Biochemist: The target is subunit F of a bacterial V-type ATP synthase, and the binder is an antibody Fv, numbered sequentially along each chain.

Target: MKIAIIGEKDAILGFSALGIETYPVTDAKEAGERLKNLTQNRDYATIYLTESLSSQIKELITELSDFSNIVVIPGRGESLGLARERLKKISEKALGTDVLSNEE

Starting Fv: VH: QVQLVQSGAEVKKPGSSVKVSCKASGGTFSRMAISWVRQAPGQGLEWMGWIIVRLDVKNYAQKFQGRVIITADESSNTAYMELNSLKSEDTAVYYCAKASRIQEKDPDNSRRLKYDIWGQGTMVTVSS VL: DIVLTQTPLSLPVSLGDQASISCRSSQSVSEILLRSSLHWYLQKPGQSPKLLIYKISNRQSGVPDRFSGSGSGTDFTLKISRVEAEDLGVYFCSQIHNGAILTFGAGTKLELK

Predicted complex (target, then binder):
């Protein structure tokens, strides 16, 4: 099981050190294409997406949510800091779970 | 109300390809998601992949990656499964099935899927 | 990958018997990051699979109330309170996980003694 995050480069760059696959994008069109790609031929437990990008592709998110767990997070400011701390805890728990599941 | 009708049985030689069709009637085909599942004679069910029709978003089982192509044609309300480089082990009945949302929500306010509508199956025999 | 283990693989019965079929998943359906649900199908000879029970214990429309599903975690059970001739065939448990990936058990053949 894997975790991915799609968002603006400066918002998501630091998550790769936590074992989260980071996918920097520049606009909502690129975010939508990346989101569709991540739901194909990949086994992601959760795909995170920054809020500013999500607002322009809401219908796509709704349609893909039946097939993937897609979670919108803040992309800027203090709200992003809080999201990063929560995501760090989730990633640490998921990596432990994934390692145990895969090795056993 | 929704029905899936598949193409007829086929006999193929090793090394060739087969393309099985699955025509939907009832409902709105563009909003459907279709899975393909096969069953070798006397054996269990094996998932091959799915497609979300409107989005052309696909997911293939690892075993079939590189040999299977799943497509949909909205103008004919038909999904297709093409399996290439056929081997005798590919002799099976091939089914299409439609995903449906489960009406009861989970505690996290999300809905899970079920496959409640299946085509009648298409026998593909691969022999020399 | 998820593996579903069904027991028994063959279940001989007399009409009117109670039948019980087990399915064990290699990963809990309640894992924190695993979005999944467990379902049961009946495949009668020469027919496509038909959904019986979805999401552990819910009967699909048109399924008689003699069928019931239960379980949690990794262990799930399908019960038939009084087997009728139309119930004969192969039962599959299935898990849909992480969106729409399907996994099937090997099947349990319910057959007359």

Where do they meet?

Structural biologist: Mainly along the target's helical stretch from Glu59 to Phe67, and around its residues Lys36 to Ala45. Heavy Ala33, Trp50, Ile52 and Leu113 gather with light Ala100 around target Phe67. All structures and outcomes here are computed, so experiments might show something different.

Biochemist: Taking the starting Fv as the baseline, what does heavy R54S do to affinity?

Structural biologist: Predicted affinity decreases. In CDR-H2, Arg54 forms a salt bridge with target Glu63, while serine offers only a hydrogen bond, so the charge probably matters. Heavy Asn59 also loses its hydrogen bond to the backbone of target Thr39.

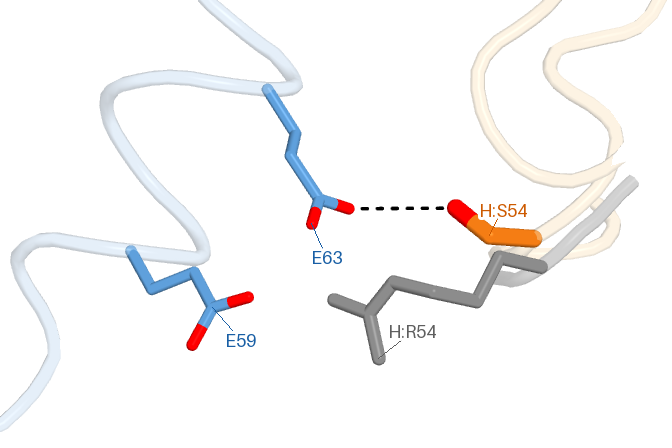
Heavy R54S near target Glu59 and Glu63, with the old side chain gray, the new one orange and target residues blue. The close-ups each come from a single predicted structure, whose polar contacts are dashed; only those that persist from model to model count as bonds in the text.

Biochemist: Is binding lower or higher after light E31A?

Structural biologist: Neither; it is predicted to be essentially the same. This CDR-L1 position makes no lasting target contact as glutamate or alanine.

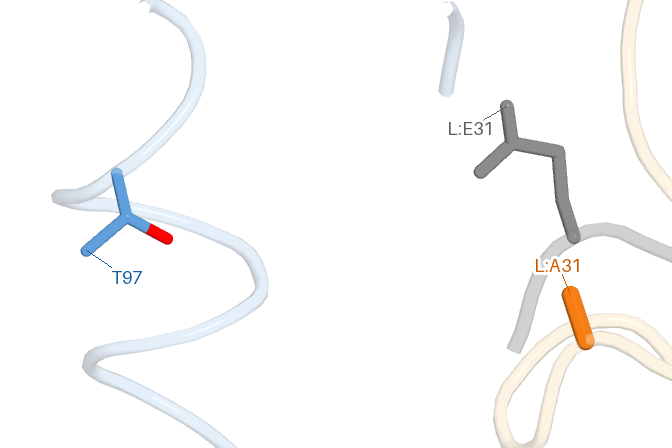
Light E31A, shown with target Thr97.

Biochemist: Is the heavy A33V design predicted to bind more strongly?

Structural biologist: No, it appears comparable. Both residues touch target Phe67 from CDR-H1, so there seems to be room for valine but no reward. Heavy Leu113 loses contact with target Asp66, and light Asn98 with target Met1.

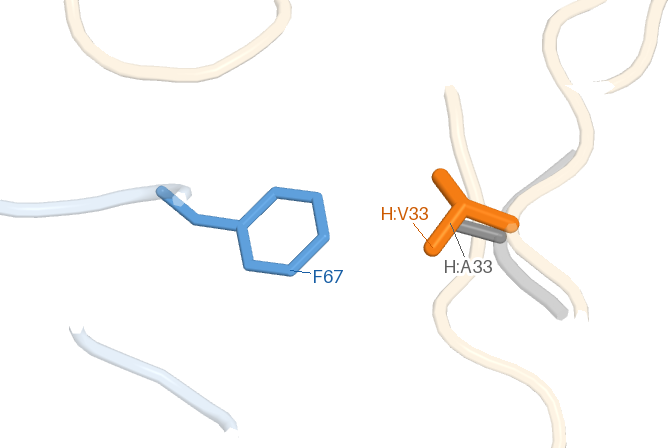
Heavy A33V beside target Phe67.

Biochemist: What is the effect of heavy L113R?

Structural biologist: Modelled affinity drops. Leu113, in CDR-H3, lies against target Asp66 and Phe67. Arginine keeps those contacts and adds a salt bridge to Asp66, which may not repay the cost of sheltering a charge beside an aromatic ring. Light Leu33 gains a backbone hydrogen bond to target Asn69, but light Arg35 loses contact with that residue, and light Asn98 with target Met1.

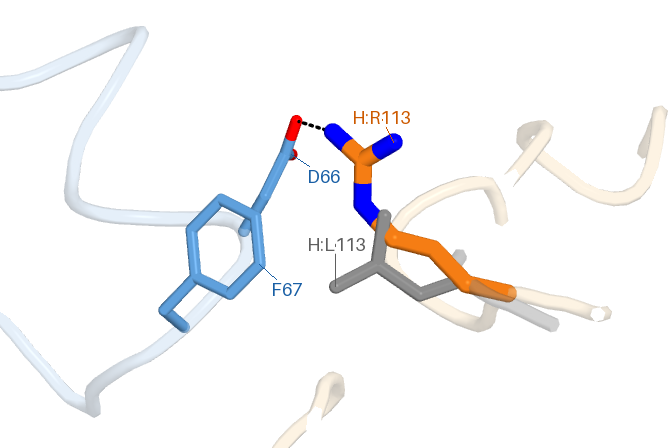
Heavy L113R with target Asp66 and Phe67.

Biochemist: Does heavy V57Q lower or raise binding?

Structural biologist: It is predicted to be far lower. Val57, in CDR-H2, nestles among target Lys36, Thr39, Gln40 and Leu64. Glutamine yields no reliable model of the complex, so its contacts are unknown. I suspect it is too long and polar for that niche.

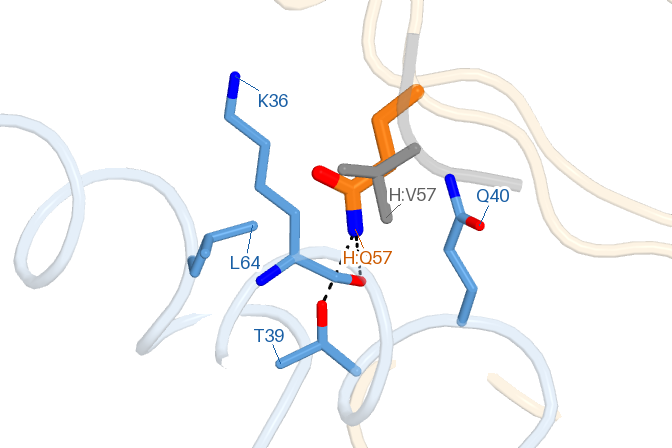
Heavy V57Q with target Lys36, Thr39, Gln40 and Leu64.

Biochemist: Should the heavy I52V design bind more tightly?

Structural biologist: No, it is predicted to bind more weakly. Valine still touches target Phe67 from CDR-H2, so the contacts alone don't explain it. With one carbon fewer, it may fill the space beside the ring less well.

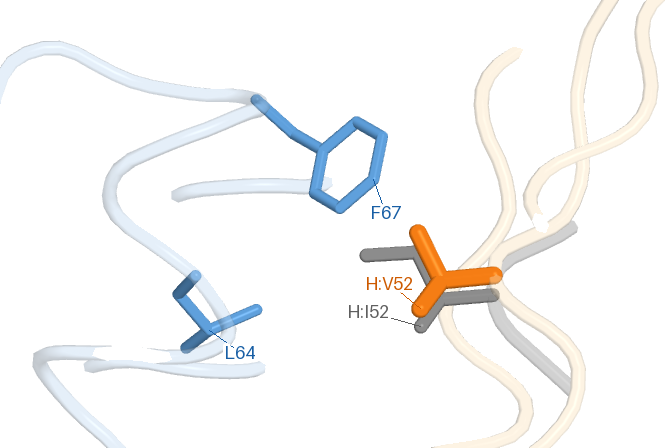
Heavy I52V near target Leu64 and Phe67.

Biochemist: How does light G99N affect affinity?

Structural biologist: Predicted affinity increases. Gly99, in CDR-L3, only grazes target Phe67. Asparagine hydrogen-bonds to target Ser68 and to the backbone of target Arg42 and Tyr44, while its own backbone bonds with that of Phe67. A small amide seems well suited to these polar groups in the target's loops. This design becomes the baseline.

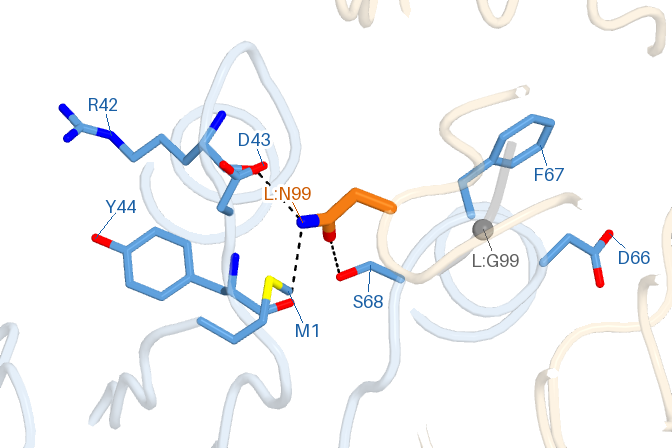
Light G99N among target Met1, Arg42, Asp43, Tyr44, Asp66, Phe67 and Ser68.

Biochemist: With light Asn99 in place, is binding lower or higher after heavy L113I?

Structural biologist: Essentially unchanged, the predictions say. Isoleucine covers target Asp66 and Phe67 as leucine does, although heavy Arg101 fits less closely against Asp66. Given the arginine result, this position seems to prefer a nonpolar residue, with some freedom of shape.

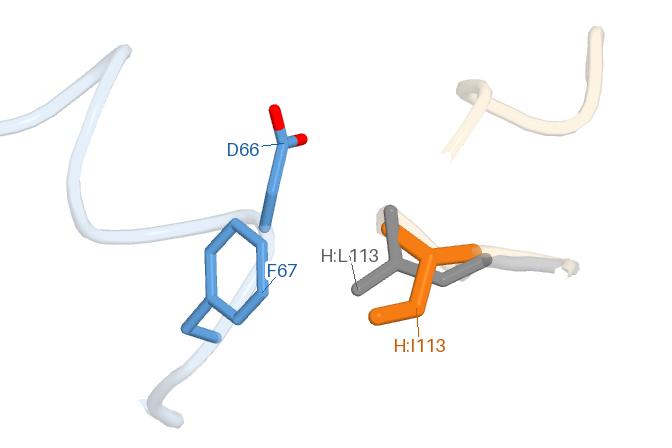
Heavy L113I with target Asp66 and Phe67.

Biochemist: Is heavy R112K predicted to strengthen binding?

Structural biologist: No, it looks comparable. Neither side chain engages the target consistently from this CDR-H3 position. Neighboring heavy Arg111 comes to touch target Ser65, without evident benefit.

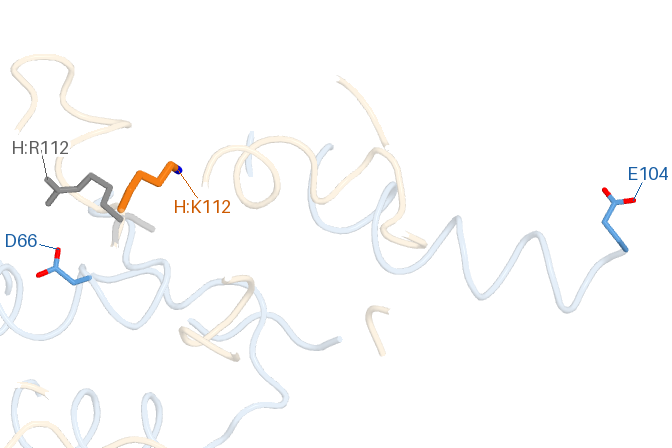
Heavy R112K, shown with target Asp66 and Glu104.

Biochemist: What happens to affinity with heavy L55N?

Structural biologist: It falls sharply in the prediction. Leu55, in CDR-H2, rests against target Leu60, Glu63 and Leu64. Asparagine still touches Leu60 and hydrogen-bonds to Glu63, but loses Leu64. Heavy Arg54 even gains a salt bridge to target Glu59 and closer contact with Glu63. These polar gains apparently cannot replace a hydrophobic cover over the target's leucines.

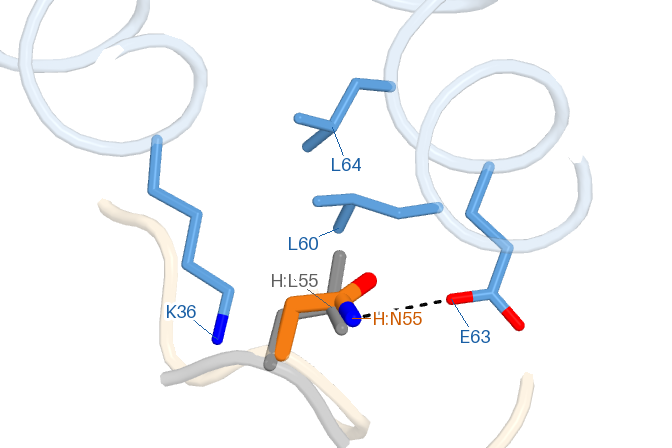
Heavy L55N with target Lys36, Leu60, Glu63 and Leu64.

Biochemist: And is binding lower or higher with heavy I52S?

Structural biologist: Much lower, as modelled. Isoleucine sits against target Phe67, while serine gives no trustworthy pose to inspect. Together with the valine result, that suggests this position needs hydrophobic bulk.

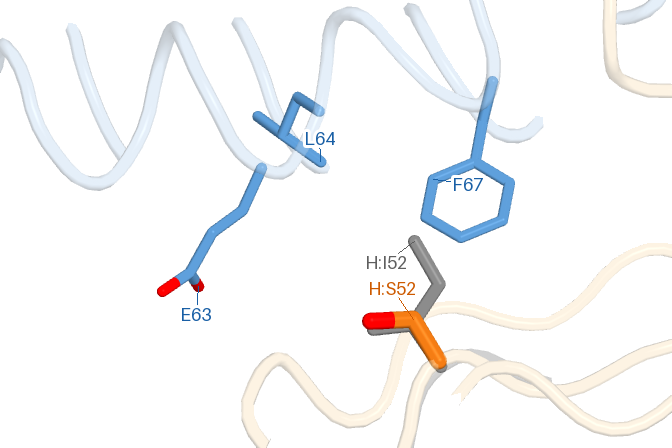
Heavy I52S with target Glu63, Leu64 and Phe67.

Biochemist: Does the light L33H design bind more strongly?

Structural biologist: No, its predicted binding is similar. In CDR-L1, Leu33 touches target Ile90 and Ala94 in the starting model, but has no stable contact in the current baseline. His33 makes a backbone hydrogen bond to target Asn69, which requires no particular side chain.

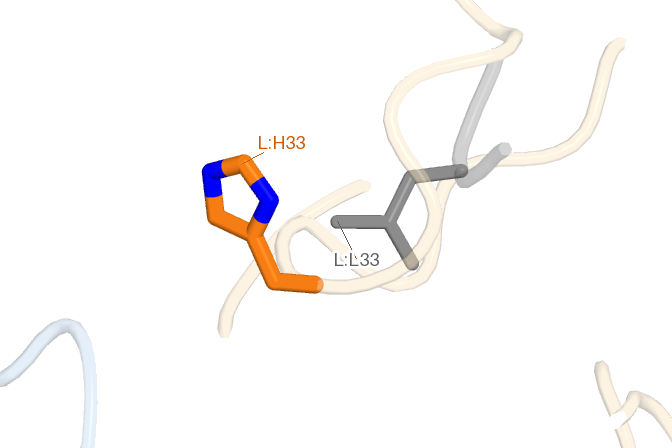
Light L33H, with the old binder laid onto the new pose and no target residue close enough to draw.

Biochemist: What effect does heavy R31H have?

Structural biologist: None discernible on predicted affinity. In this comparison, neither arginine nor histidine holds a steady target contact from CDR-H1.

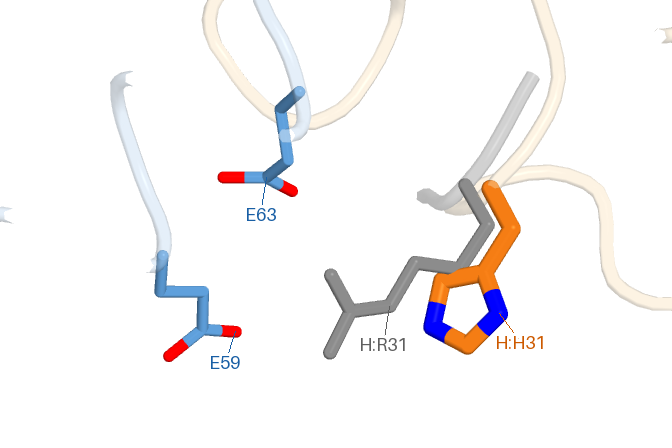
Heavy R31H, shown with target Glu59 and Glu63.

Biochemist: Does binding go down or up after heavy R112Q?

Structural biologist: Neither, by the computation. Glutamine, like arginine and lysine, finds no lasting partner on the target, so the charge here seems dispensable. Light Asn98 regains a hydrogen bond to the backbone of target Tyr44, to no noticeable effect.

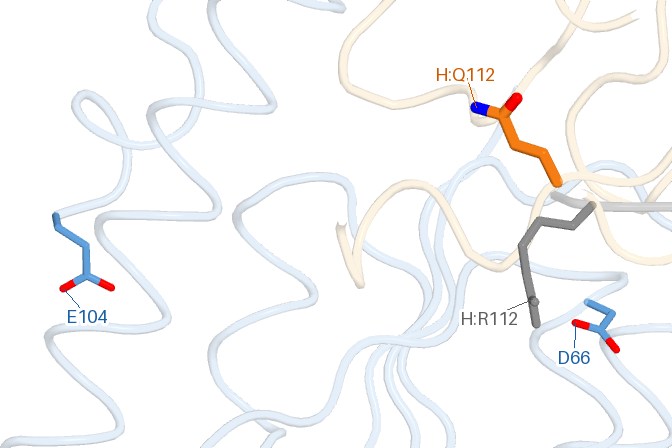
Heavy R112Q, shown with target Asp66 and Glu104.

Biochemist: Is the heavy D108N design expected to bind more strongly?

Structural biologist: No, it appears comparable. This CDR-H3 residue has no persistent target contact either way. Heavy Asn59 loses its hydrogen bond to target Thr39, and light Asn99 its backbone bond with target Phe67, so neither bond seems decisive.

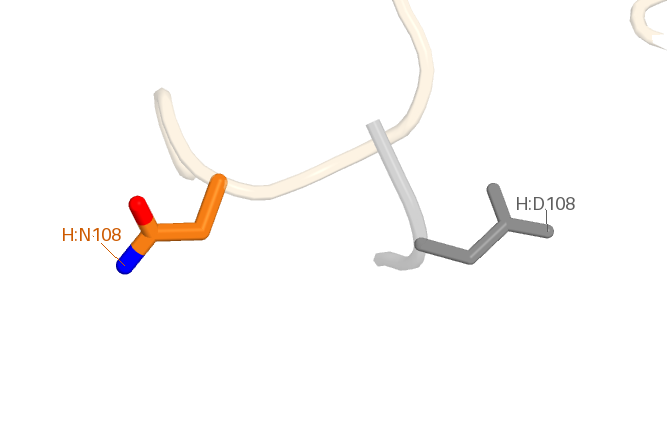
Heavy D108N, with the old binder laid onto the new pose and no target residue near enough to show.

Biochemist: How does affinity respond to heavy N59Y?

Structural biologist: Predicted affinity rises. Asn59, in CDR-H2, hydrogen-bonds to the backbone of target Thr39. Tyrosine instead lies against target Gln40 and Asn41, and heavy Gln65 in the framework also reaches Asn41. The broader contact with this loop probably outweighs the lost bond, even though light Asn99 also gives up its bonds to target Arg42 and Ser68. This is the new baseline.

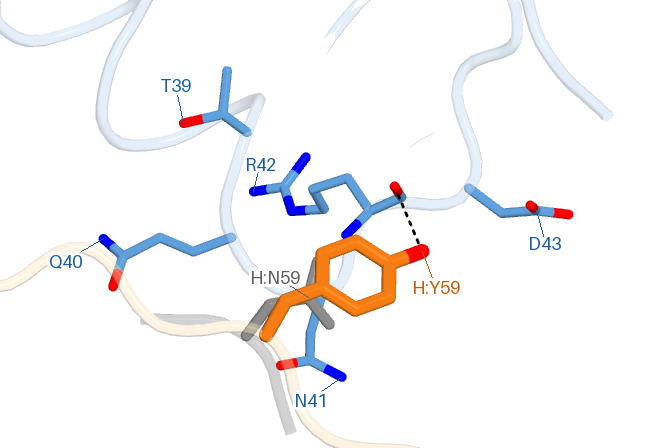
Heavy N59Y beside target Thr39, Gln40, Asn41, Arg42 and Asp43.

Biochemist: From there, is binding lower or higher after heavy V57L?

Structural biologist: Lower, the model predicts. Leucine keeps valine's contacts with target Lys36 and Gln40 but loses Leu64, and heavy Gln65 slips away from target Asn41. Since glutamine also fares poorly, the niche seems to want a compact side chain, and hydrophobicity alone is not enough.

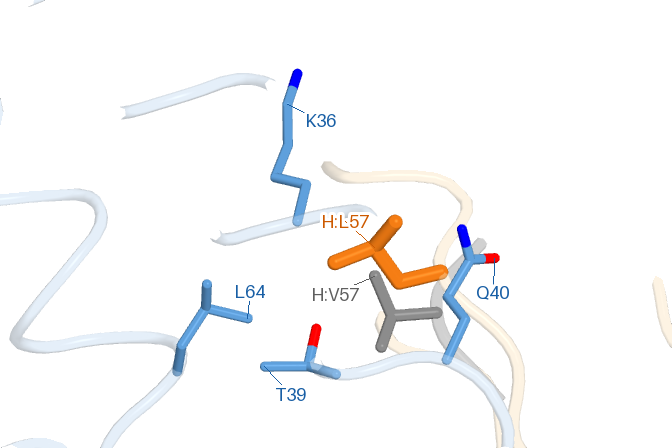
Heavy V57L with target Lys36, Thr39, Gln40 and Leu64.

Biochemist: Which design is best overall?

Structural biologist: The one carrying light G99N + heavy N59Y. It is predicted to bind far better than the starting Fv, with a confidently modelled interface.

Final Fv: VH: QVQLVQSGAEVKKPGSSVKVSCKASGGTFSRMAISWVRQAPGQGLEWMGWIIVRLDVKYYAQKFQGRVIITADESSNTAYMELNSLKSEDTAVYYCAKASRIQEKDPDNSRRLKYDIWGQGTMVTVSS VL: DIVLTQTPLSLPVSLGDQASISCRSSQSVSEILLRSSLHWYLQKPGQSPKLLIYKISNRQSGVPDRFSGSGSGTDFTLKISRVEAEDLGVYFCSQIHNNAILTFGAGTKLELK

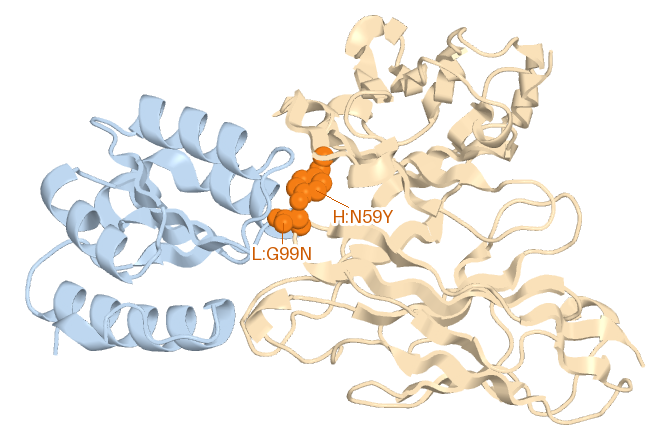
The whole final complex, with the target pale blue, the binder pale orange and side chains that differ from the start as orange spheres.

Biochemist: So what does this target want from a binder?

Structural biologist: The predictions favor a snug hydrophobic core. Target Phe67 is surrounded by heavy Ala33, Trp50, Ile52 and Leu113 and light Ala100. Heavy 52 does best with isoleucine's bulk, while heavy 33 tolerates valine and heavy 113 isoleucine. Target Leu60 and Leu64 favor leucine at heavy 55, with a compact valine at heavy 57.

Around that core, they favor arginine at heavy 54 facing target Glu63, tyrosine at heavy 59 against target Gln40 and Asn41, and asparagine at light 99 reaching the backbone of target Tyr44. The substitutions tried at light 31 and 33 and heavy 31, 108 and 112 matter little, although heavy Arg31 does form salt bridges with target Glu59 and Glu63 in the final model.

The predictions argue against shrinking heavy 52, enlarging heavy 57, removing the charge at heavy 54, or putting polar or charged side chains into the core, even when they bring a new hydrogen bond or salt bridge.